Sequence changes in a minibinder against 1,4-dihydroxy-2-naphthoyl-CoA hydrolase

The starting design is a 78-residue minibinder whose first strand lies alongside a strand of the target, a cyanobacterial 1,4-dihydroxy-2-naphthoyl-CoA hydrolase. Every structure and binding effect here is computed, not measured.

Target sequence: MSFTYNRTVRFQDTDAAGVVYFANVLAMCHEAYEDSLAKVGINLKTFFSHTAVAVPIIHSSVDFFQPMFCGDKLLIDGIPQRLSDSKFEIKYQVIDAASPQRHLADALTRHVCIDTNTRTKIILPDGMINWLYSTTKKR

Starting binder: NNNGVIRVYFWSLVLLAKDGKKFTAKIRLMDGIYRLHLYNQDGVLVVDRDYKTQDEIKAVFRDYGIVENDIAIMFDED

This is the structural model for those sequences.
Amino acid sequence: MSFTYNRTVRFQDTDAAGVVYFANVLAMCHEAYEDSLAKVGINLKTFFSHTAVAVPIIHSSVDFFQPMFCGDKLLIDGIPQRLSDSKFEIKYQVIDAASPQRHLADALTRHVCIDTNTRTKIILPDGMINWLYSTTKKR
Amino acid sequence: NNNGVIRVYFWSLVLLAKDGKKFTAKIRLMDGIYRLHLYNQDGVLVVDRDYKTQDEIKAVFRDYGIVENDIAIMFDED
Repeated sequence: MSFTYNRTVRFQDTDAAGVVYFANVLAMCHEAYEDSLAKVGINLKTFFSHTAVAVPIIHSSVDFFQPMFCGDKLLIDGIPQRLSDSKFEIKYQVIDAASPQRHLADALTRHVCIDTNTRTKIILPDGMINWLYSTTKKR
Repeated sequence: NNNGVIRVYFWSLVLLAKDGKKFTAKIRLMDGIYRLHLYNQDGVLVVDRDYKTQDEIKAVFRDYGIVENDIAIMFDED
């Protein structure tokens, strides 16, 4: 089971050509990620403070199939998967909510858990593991 | 397939140098070309250049004194 996020494309998401720019697809996907964390009770202020543990995105990709314009209503589905003790990825599908057969983009983010002091990879915290399991279940 | 599909890869990480300085590195791979943007800790863009390989970028990181552990993390080599 995945997590789902509804997002209307805003003017600020578009570039000079009037279409959503690649990096802004990832920004919208990051909103979906944040929403999913909050829904399972993860405090976003603490999680993104990076005082002792950080879970940065080290790699991402976007497959851009069709342009997106200001006012488009998007459905962003995310499917997280644990890759190792310290790593997970999220695969995203960006779909036109008005025409669900229209697949607009795919995205992927790879996340690694690091100790900010030692700068080494560490085991995902229990809260992240619980998030991984809850996002794979249907309510 | 690639007919009408644009595929872009990104890497981003805050990297530590041996002298304690920090850099923000952003890499985009599109159409076989790696674009490196390297920012110093004041947010100044100190590298804005295209490369053909990741190894060329790793060499730039080493020239800036970036520690090997951070390079390995950025490229997911552990």

Binder Ile6, Val8, Phe10 and Ser12 pair backbones with target Phe64, Val62, Ser60 and Ile58, respectively. The first three, with binder Met30, also cover target Phe22. On the strand's other face, Arg7, Tyr9 and Trp11 meet the target's polar row of His59, Ser61 and Asp63. Aspartates near the binder's C-terminus reach target Lys87, Arg110, Arg119 and Lys121.

Each mutant is made from and compared with the parent, the best design so far. Changes are always in the binder.

1. D78T replaces the terminal aspartate, which forms a salt bridge with target Lys121. Against the parent, predicted binding is worse. No reliable pose emerges, but losing a negative charge beside a basic patch is a plausible cause.

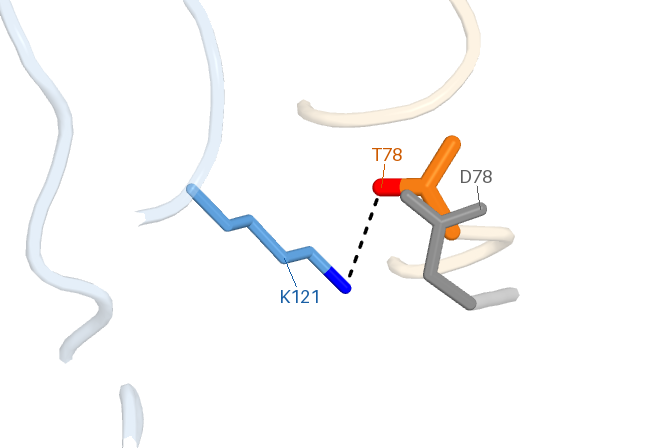
D78T near target Lys121, with the old side chain gray, the new one orange and target residues blue. In every panel, a dashed line is a polar contact in that particular model; the text counts only contacts that most of the models share.

2. V8A/D70Y changes the valine resting on target Phe22 and the aspartate paired with target Arg119. This binder is expected to bind about as well, so the parent stays. Ala8 keeps the valine's contacts, while Tyr70 lies against target Arg119 and hydrogen bonds to the backbone there and at Thr118. These may offset the lost salt bridge.

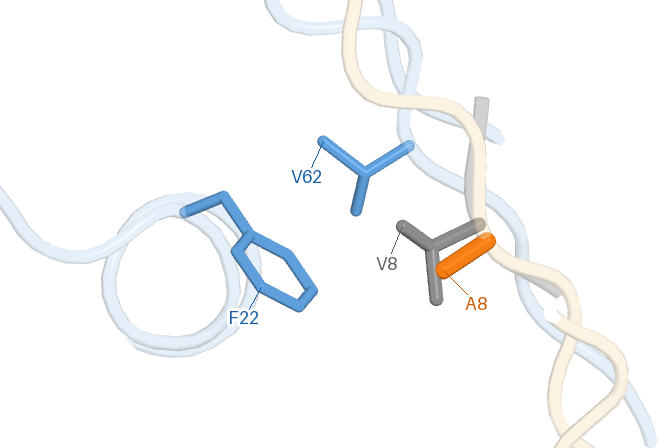
V8A beside target Phe22 and Val62.

3. I6W/V8Q changes two residues that touch target Phe22 and pair with the target strand. What the pair does, basically, is reduce predicted binding. The pose is uncertain; tryptophan may be too bulky, or glutamine too polar for this hydrophobic patch.

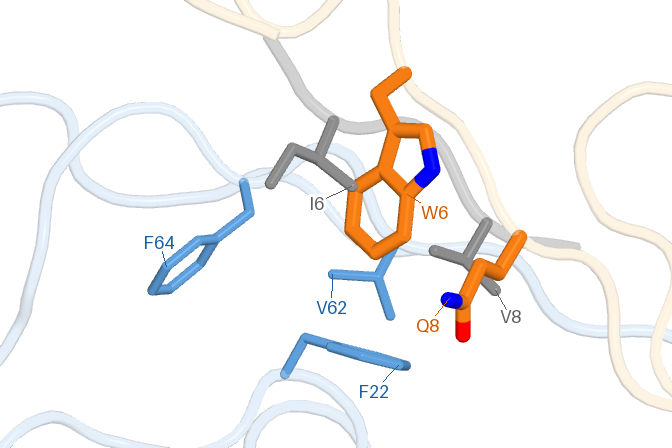
I6W/V8Q with target Phe22, Val62 and Phe64.

4. V8L/W11N replaces the valine on target Phe22 and the tryptophan that contacts and hydrogen bonds to target His59. Compared with the parent, modelled binding is worse. Without a trustworthy pose, crowding at position 8 and loss of the ring at 11 both remain possible explanations.

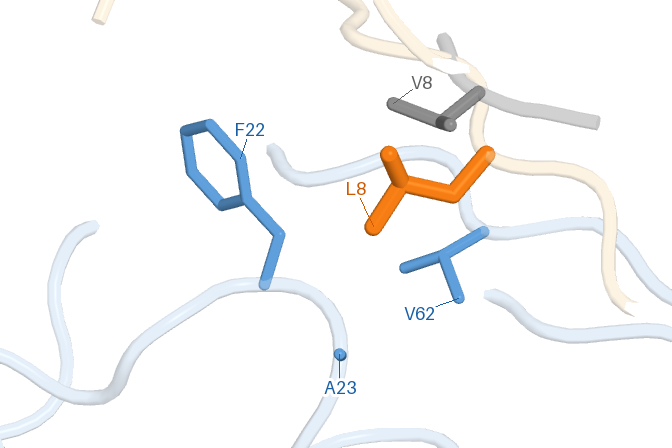
V8L with target Phe22, Ala23 and Val62.

5. R7F swaps the arginine that lies against target Asp63 and forms a salt bridge with it. The binder is predicted to bind far worse. It cannot be placed reliably, but a nonpolar ring would presumably leave that carboxylate without a polar partner.

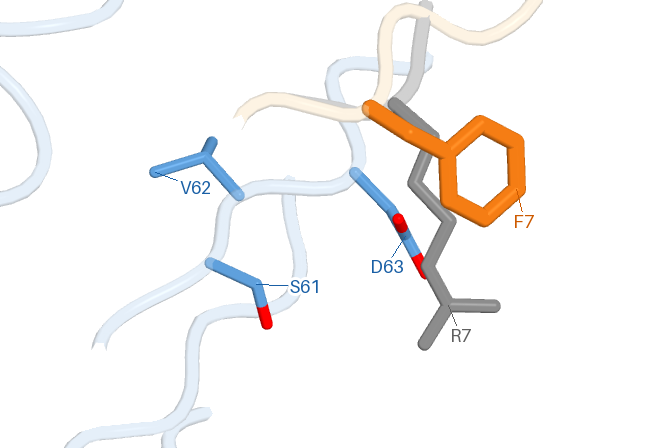
R7F across from target Ser61, Val62 and Asp63.

6. L16K changes a leucine that leans on target Arg119. The effect is to reduce computed binding. There is no dependable pose, though a positive charge next to arginine is likely to be repelled.

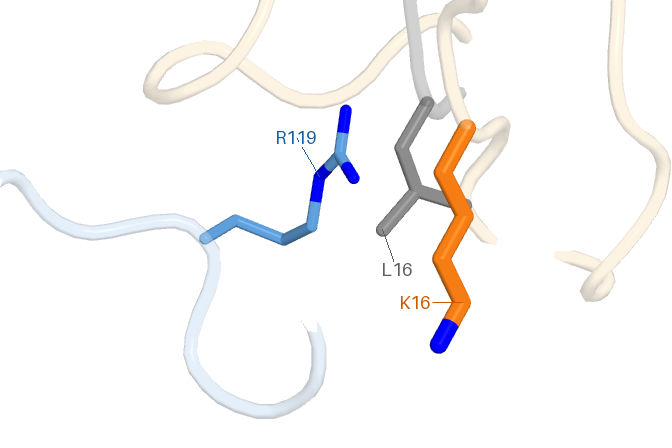
L16K next to target Arg119.

7. V5W/I73E replaces a valine touching target Asp63 and Phe65, and an isoleucine that grazes target Ile58, Val112, Ile114, Arg119 and Lys121. Against the parent, the prediction is far worse, with no clear pose. A charge near those hydrophobic side chains could be costly, as could the bulk at position 5.

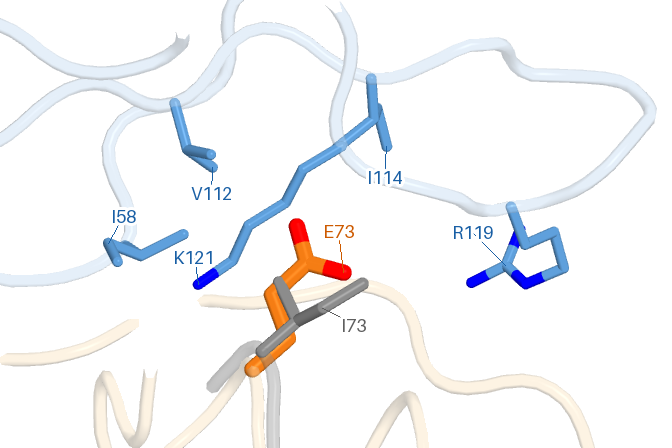
I73E laid onto the parent's pose, with target Ile58, Val112, Ile114, Arg119 and Lys121.

8. V5A/I6V/R7W changes three neighbours that between them contact target Phe22, Asp63, Phe64 and Phe65. The binder is expected to bind far worse, and its placement is unresolved. An aromatic at position 7 echoes R7F, although trimming the other two side chains may contribute.

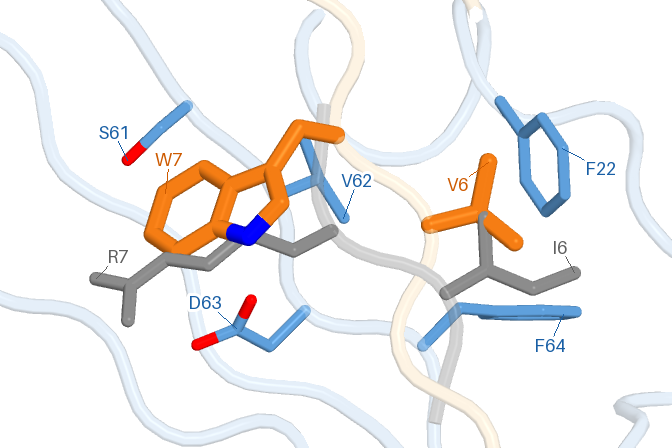
I6V/R7W with target Phe22 and Ser61 through Phe64.

9. I6L/Y9E/M74W replaces the isoleucine on target Phe22, the tyrosine on target His59 and Ser61, and a methionine just brushing target Ile58. Together they boost predicted binding, and this mutant becomes the parent. Leu6 rests on target Phe64, Glu9 hydrogen bonds to His59 of the target, and Trp74 covers target Pro56 and Ile58. Binder Arg28 reaches target Phe22, while hydrogen bonds from binder Phe10 and Trp11 to His59, and from Ser12 to Ile58, drop out. Glutamate may suit the polar row, but no change is isolated here.

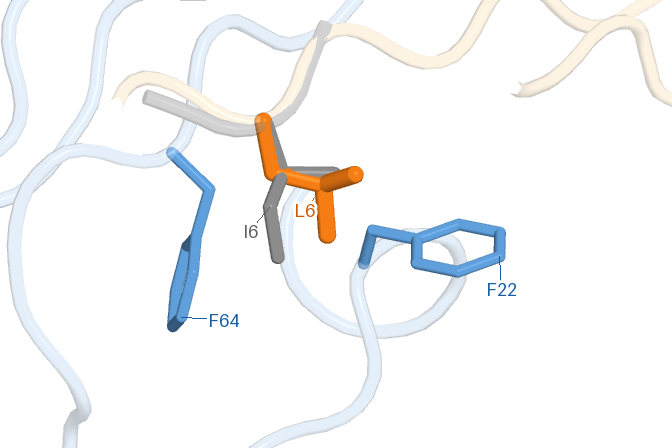
I6L with target Phe22 and Phe64.

10. L6I/R7H reverts the leucine on target Phe64 and replaces the arginine paired with target Asp63. Relative to the parent, modelled binding is better, so both changes carry forward. Ile6 returns to target Phe22, His7 hydrogen bonds to target Asp63, and binder Phe10 picks up target Ala23, while Arg28 loses its contact. A salt bridge at position 7 thus seems dispensable, though either change could supply the gain.

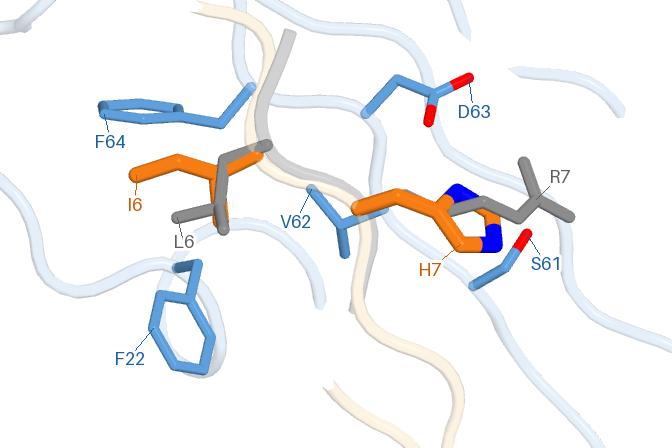
L6I/R7H with target Phe22 and Ser61 through Phe64.

11. H7N replaces the histidine that hydrogen bonds to target Asp63. The binder is predicted to bind worse. Yet Asn7 keeps that partner and also bonds to target Ser61 and the Val62 backbone, so the contacts do not explain the loss.

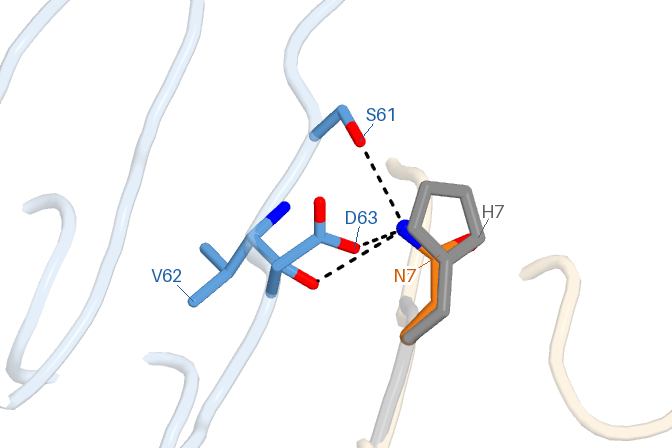
H7N facing target Ser61, Val62 and Asp63.

12. W74L changes a tryptophan that, in the current parent, has no lasting target contact. What it does is boost predicted binding, giving a new parent. Leu74 only skims target Ile58, but binder Ser12 regains its backbone bond to that residue and Asp76 its salt bridge with target Arg110. The smaller side chain may let these neighbours seat better.

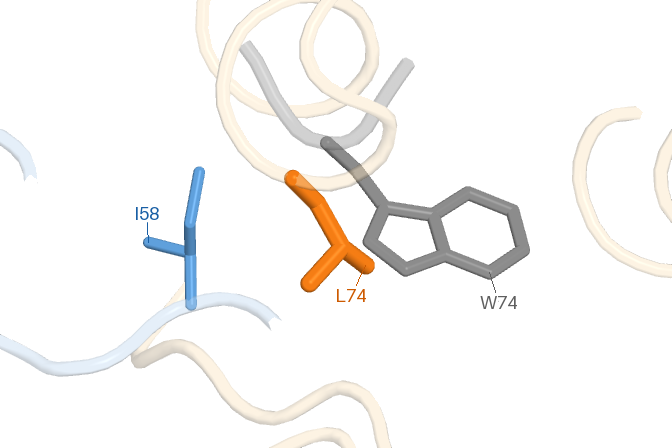
W74L near target Ile58.

13. A59V changes an alanine in the binder's first helix that makes no consistent target contact. Mutant and parent are predicted to be about equivalent, and the parent is kept. Valine does not engage the target either, which probably explains the indifference.

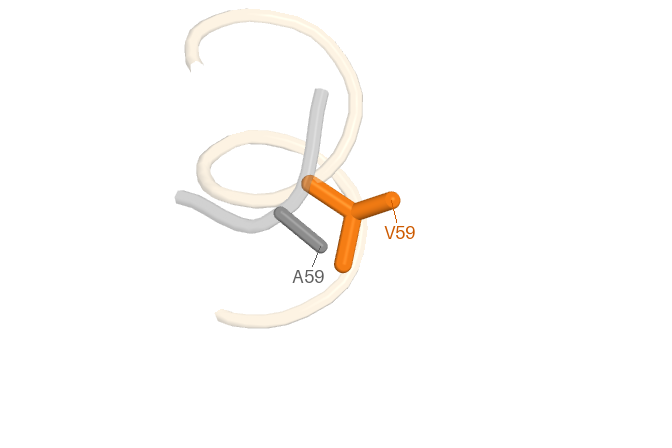
A59V, with no target residue near enough to draw.

14. V8S/D78W replaces the valine on target Phe22 and the aspartate now bridging target Lys87 and Lys121. The binder is expected to bind worse. Ser8 retains the valine's contacts and Trp78 settles on target Val112 and Lys121, but the terminal salt bridges go, as does the one from Asp76 to target Arg110. Lost charge would fit D78T, though serine may also be a poorer partner for a phenyl ring.

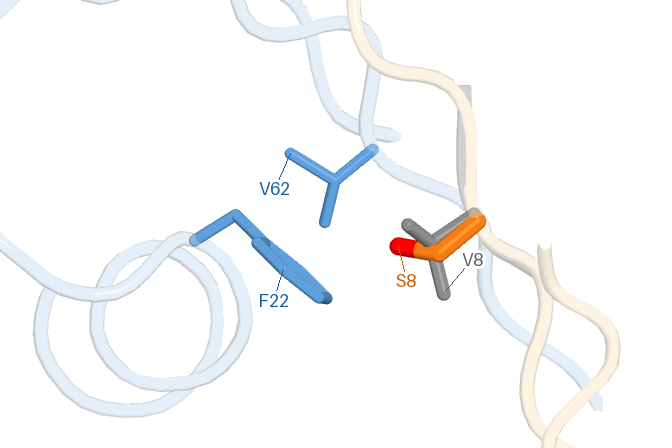
V8S beside target Phe22 and Val62.

15. H7L/W11L/V14Y changes the histidine bonded to target Asp63, the tryptophan on target His59 and a valine whose backbone bonds to target Arg119. The combination sharply reduces computed binding. The pose shifts: Leu7 pairs with the backbone of target Ser60, Leu11 meets target Pro56, and Tyr14 lies against Arg119. Binder Ile6 loses its pairing with target Phe64. Making the strand's polar face greasy may encourage it to slip out of register.

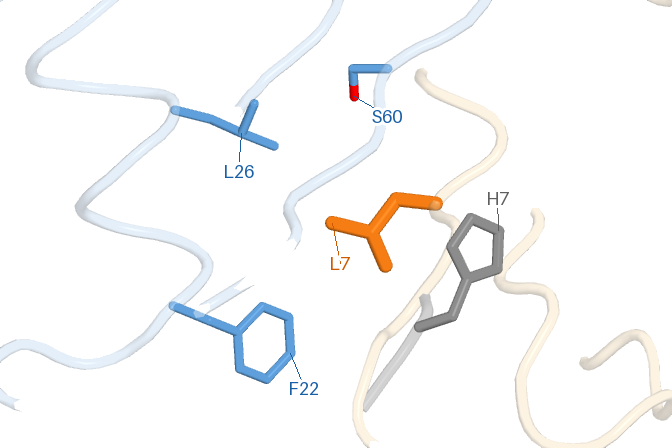
H7L with target Phe22, Leu26 and Ser60, the old binder laid onto the new pose.

16. W11Y/N69D replaces the tryptophan on target His59 and an asparagine bonded to the backbone of target Arg119. Against the parent, predicted binding is worse. Tyr11 still touches His59, but Asp69 has no stable contact and binder Asp78 loses target Lys121. Either the smaller ring or the missing amide could be responsible.

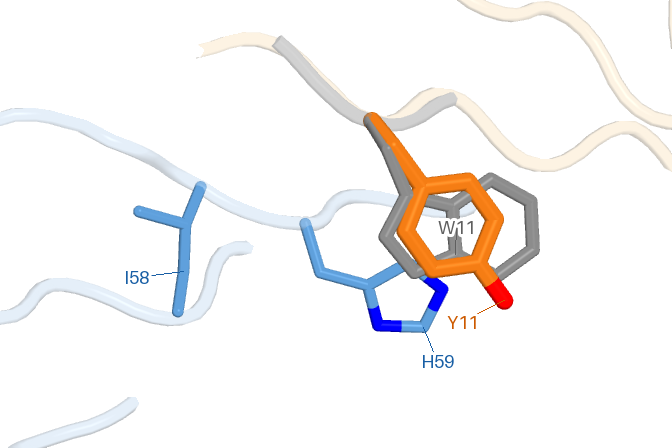
W11Y with target Ile58 and His59.

17. V14I/D70S changes two partners of target Arg119, one through a backbone hydrogen bond and the other through a salt bridge. This binder is predicted to bind better and becomes the parent. Ile14 now presses against Arg119, Ser70 makes no regular contact, and binder Asn69 loses its hydrogen bond. Binder Ile73 gains target Ile114 and Thr120, so closer packing may outweigh the polar contacts given up.

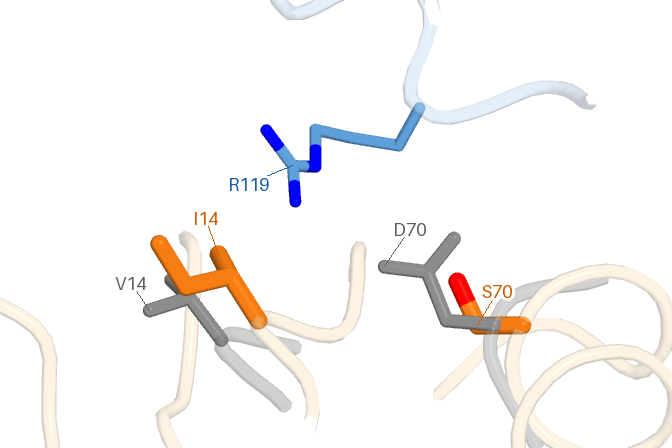
V14I/D70S around target Arg119.

18. E9Q/L74V replaces the glutamate on target His59 and Ser61, and the leucine lightly touching target Ile58. The effect is to reduce modelled binding, so the parent stands. Gln9 keeps the hydrogen bond to His59 but leaves Ser61, while Val74 still skims Ile58. The lost charge or valine's poorer fit in a helix might account for it.

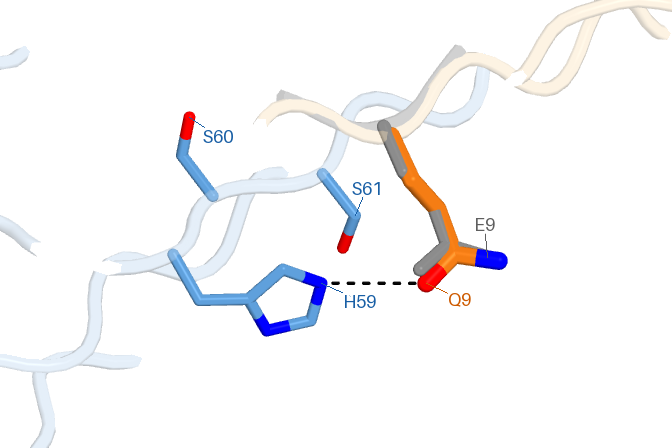
E9Q with target His59, Ser60 and Ser61.

The best design is mutant 17, which carries R7H/Y9E/V14I/D70S/M74L and is predicted to bind far better than the start, with a confidently modelled interface.

Final binder: NNNGVIHVEFWSLILLAKDGKKFTAKIRLMDGIYRLHLYNQDGVLVVDRDYKTQDEIKAVFRDYGIVENSIAILFDED

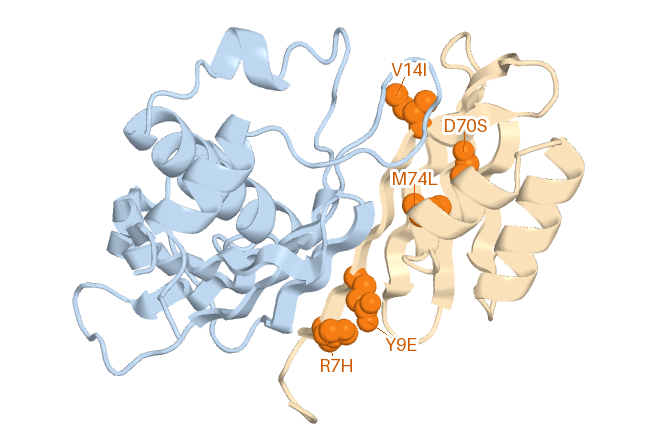
The final complex, target pale blue and binder pale orange, with side chains that differ from the start as orange spheres.

For this target, the predictions favor a binder strand paired in register through positions 6, 8, 10 and 12. One face should be hydrophobic, with Ile6 on target Phe64 and binder Val8, Phe10 and Met30 around target Phe22. The other favors His7 opposite target Asp63, and Glu9 and Trp11 at target His59, though the evidence for the last two comes from combined changes.

Around target Arg119, the predictions favor aliphatic packing from binder Ile14 and Leu16, with Ile73 nearby, and no acid is needed at 70. Leucine is preferred to tryptophan at 74. The tail is best kept acidic, with Asp76 and Asp78 facing target Lys87, Arg110 and Lys121.

The predictions argue against nonpolar residues or asparagine at 7, lysine at 16 and removing the acid at 78. Less certainly, they also disfavor larger or polar residues at 8, tryptophan at 5 or 6, and glutamate at 73.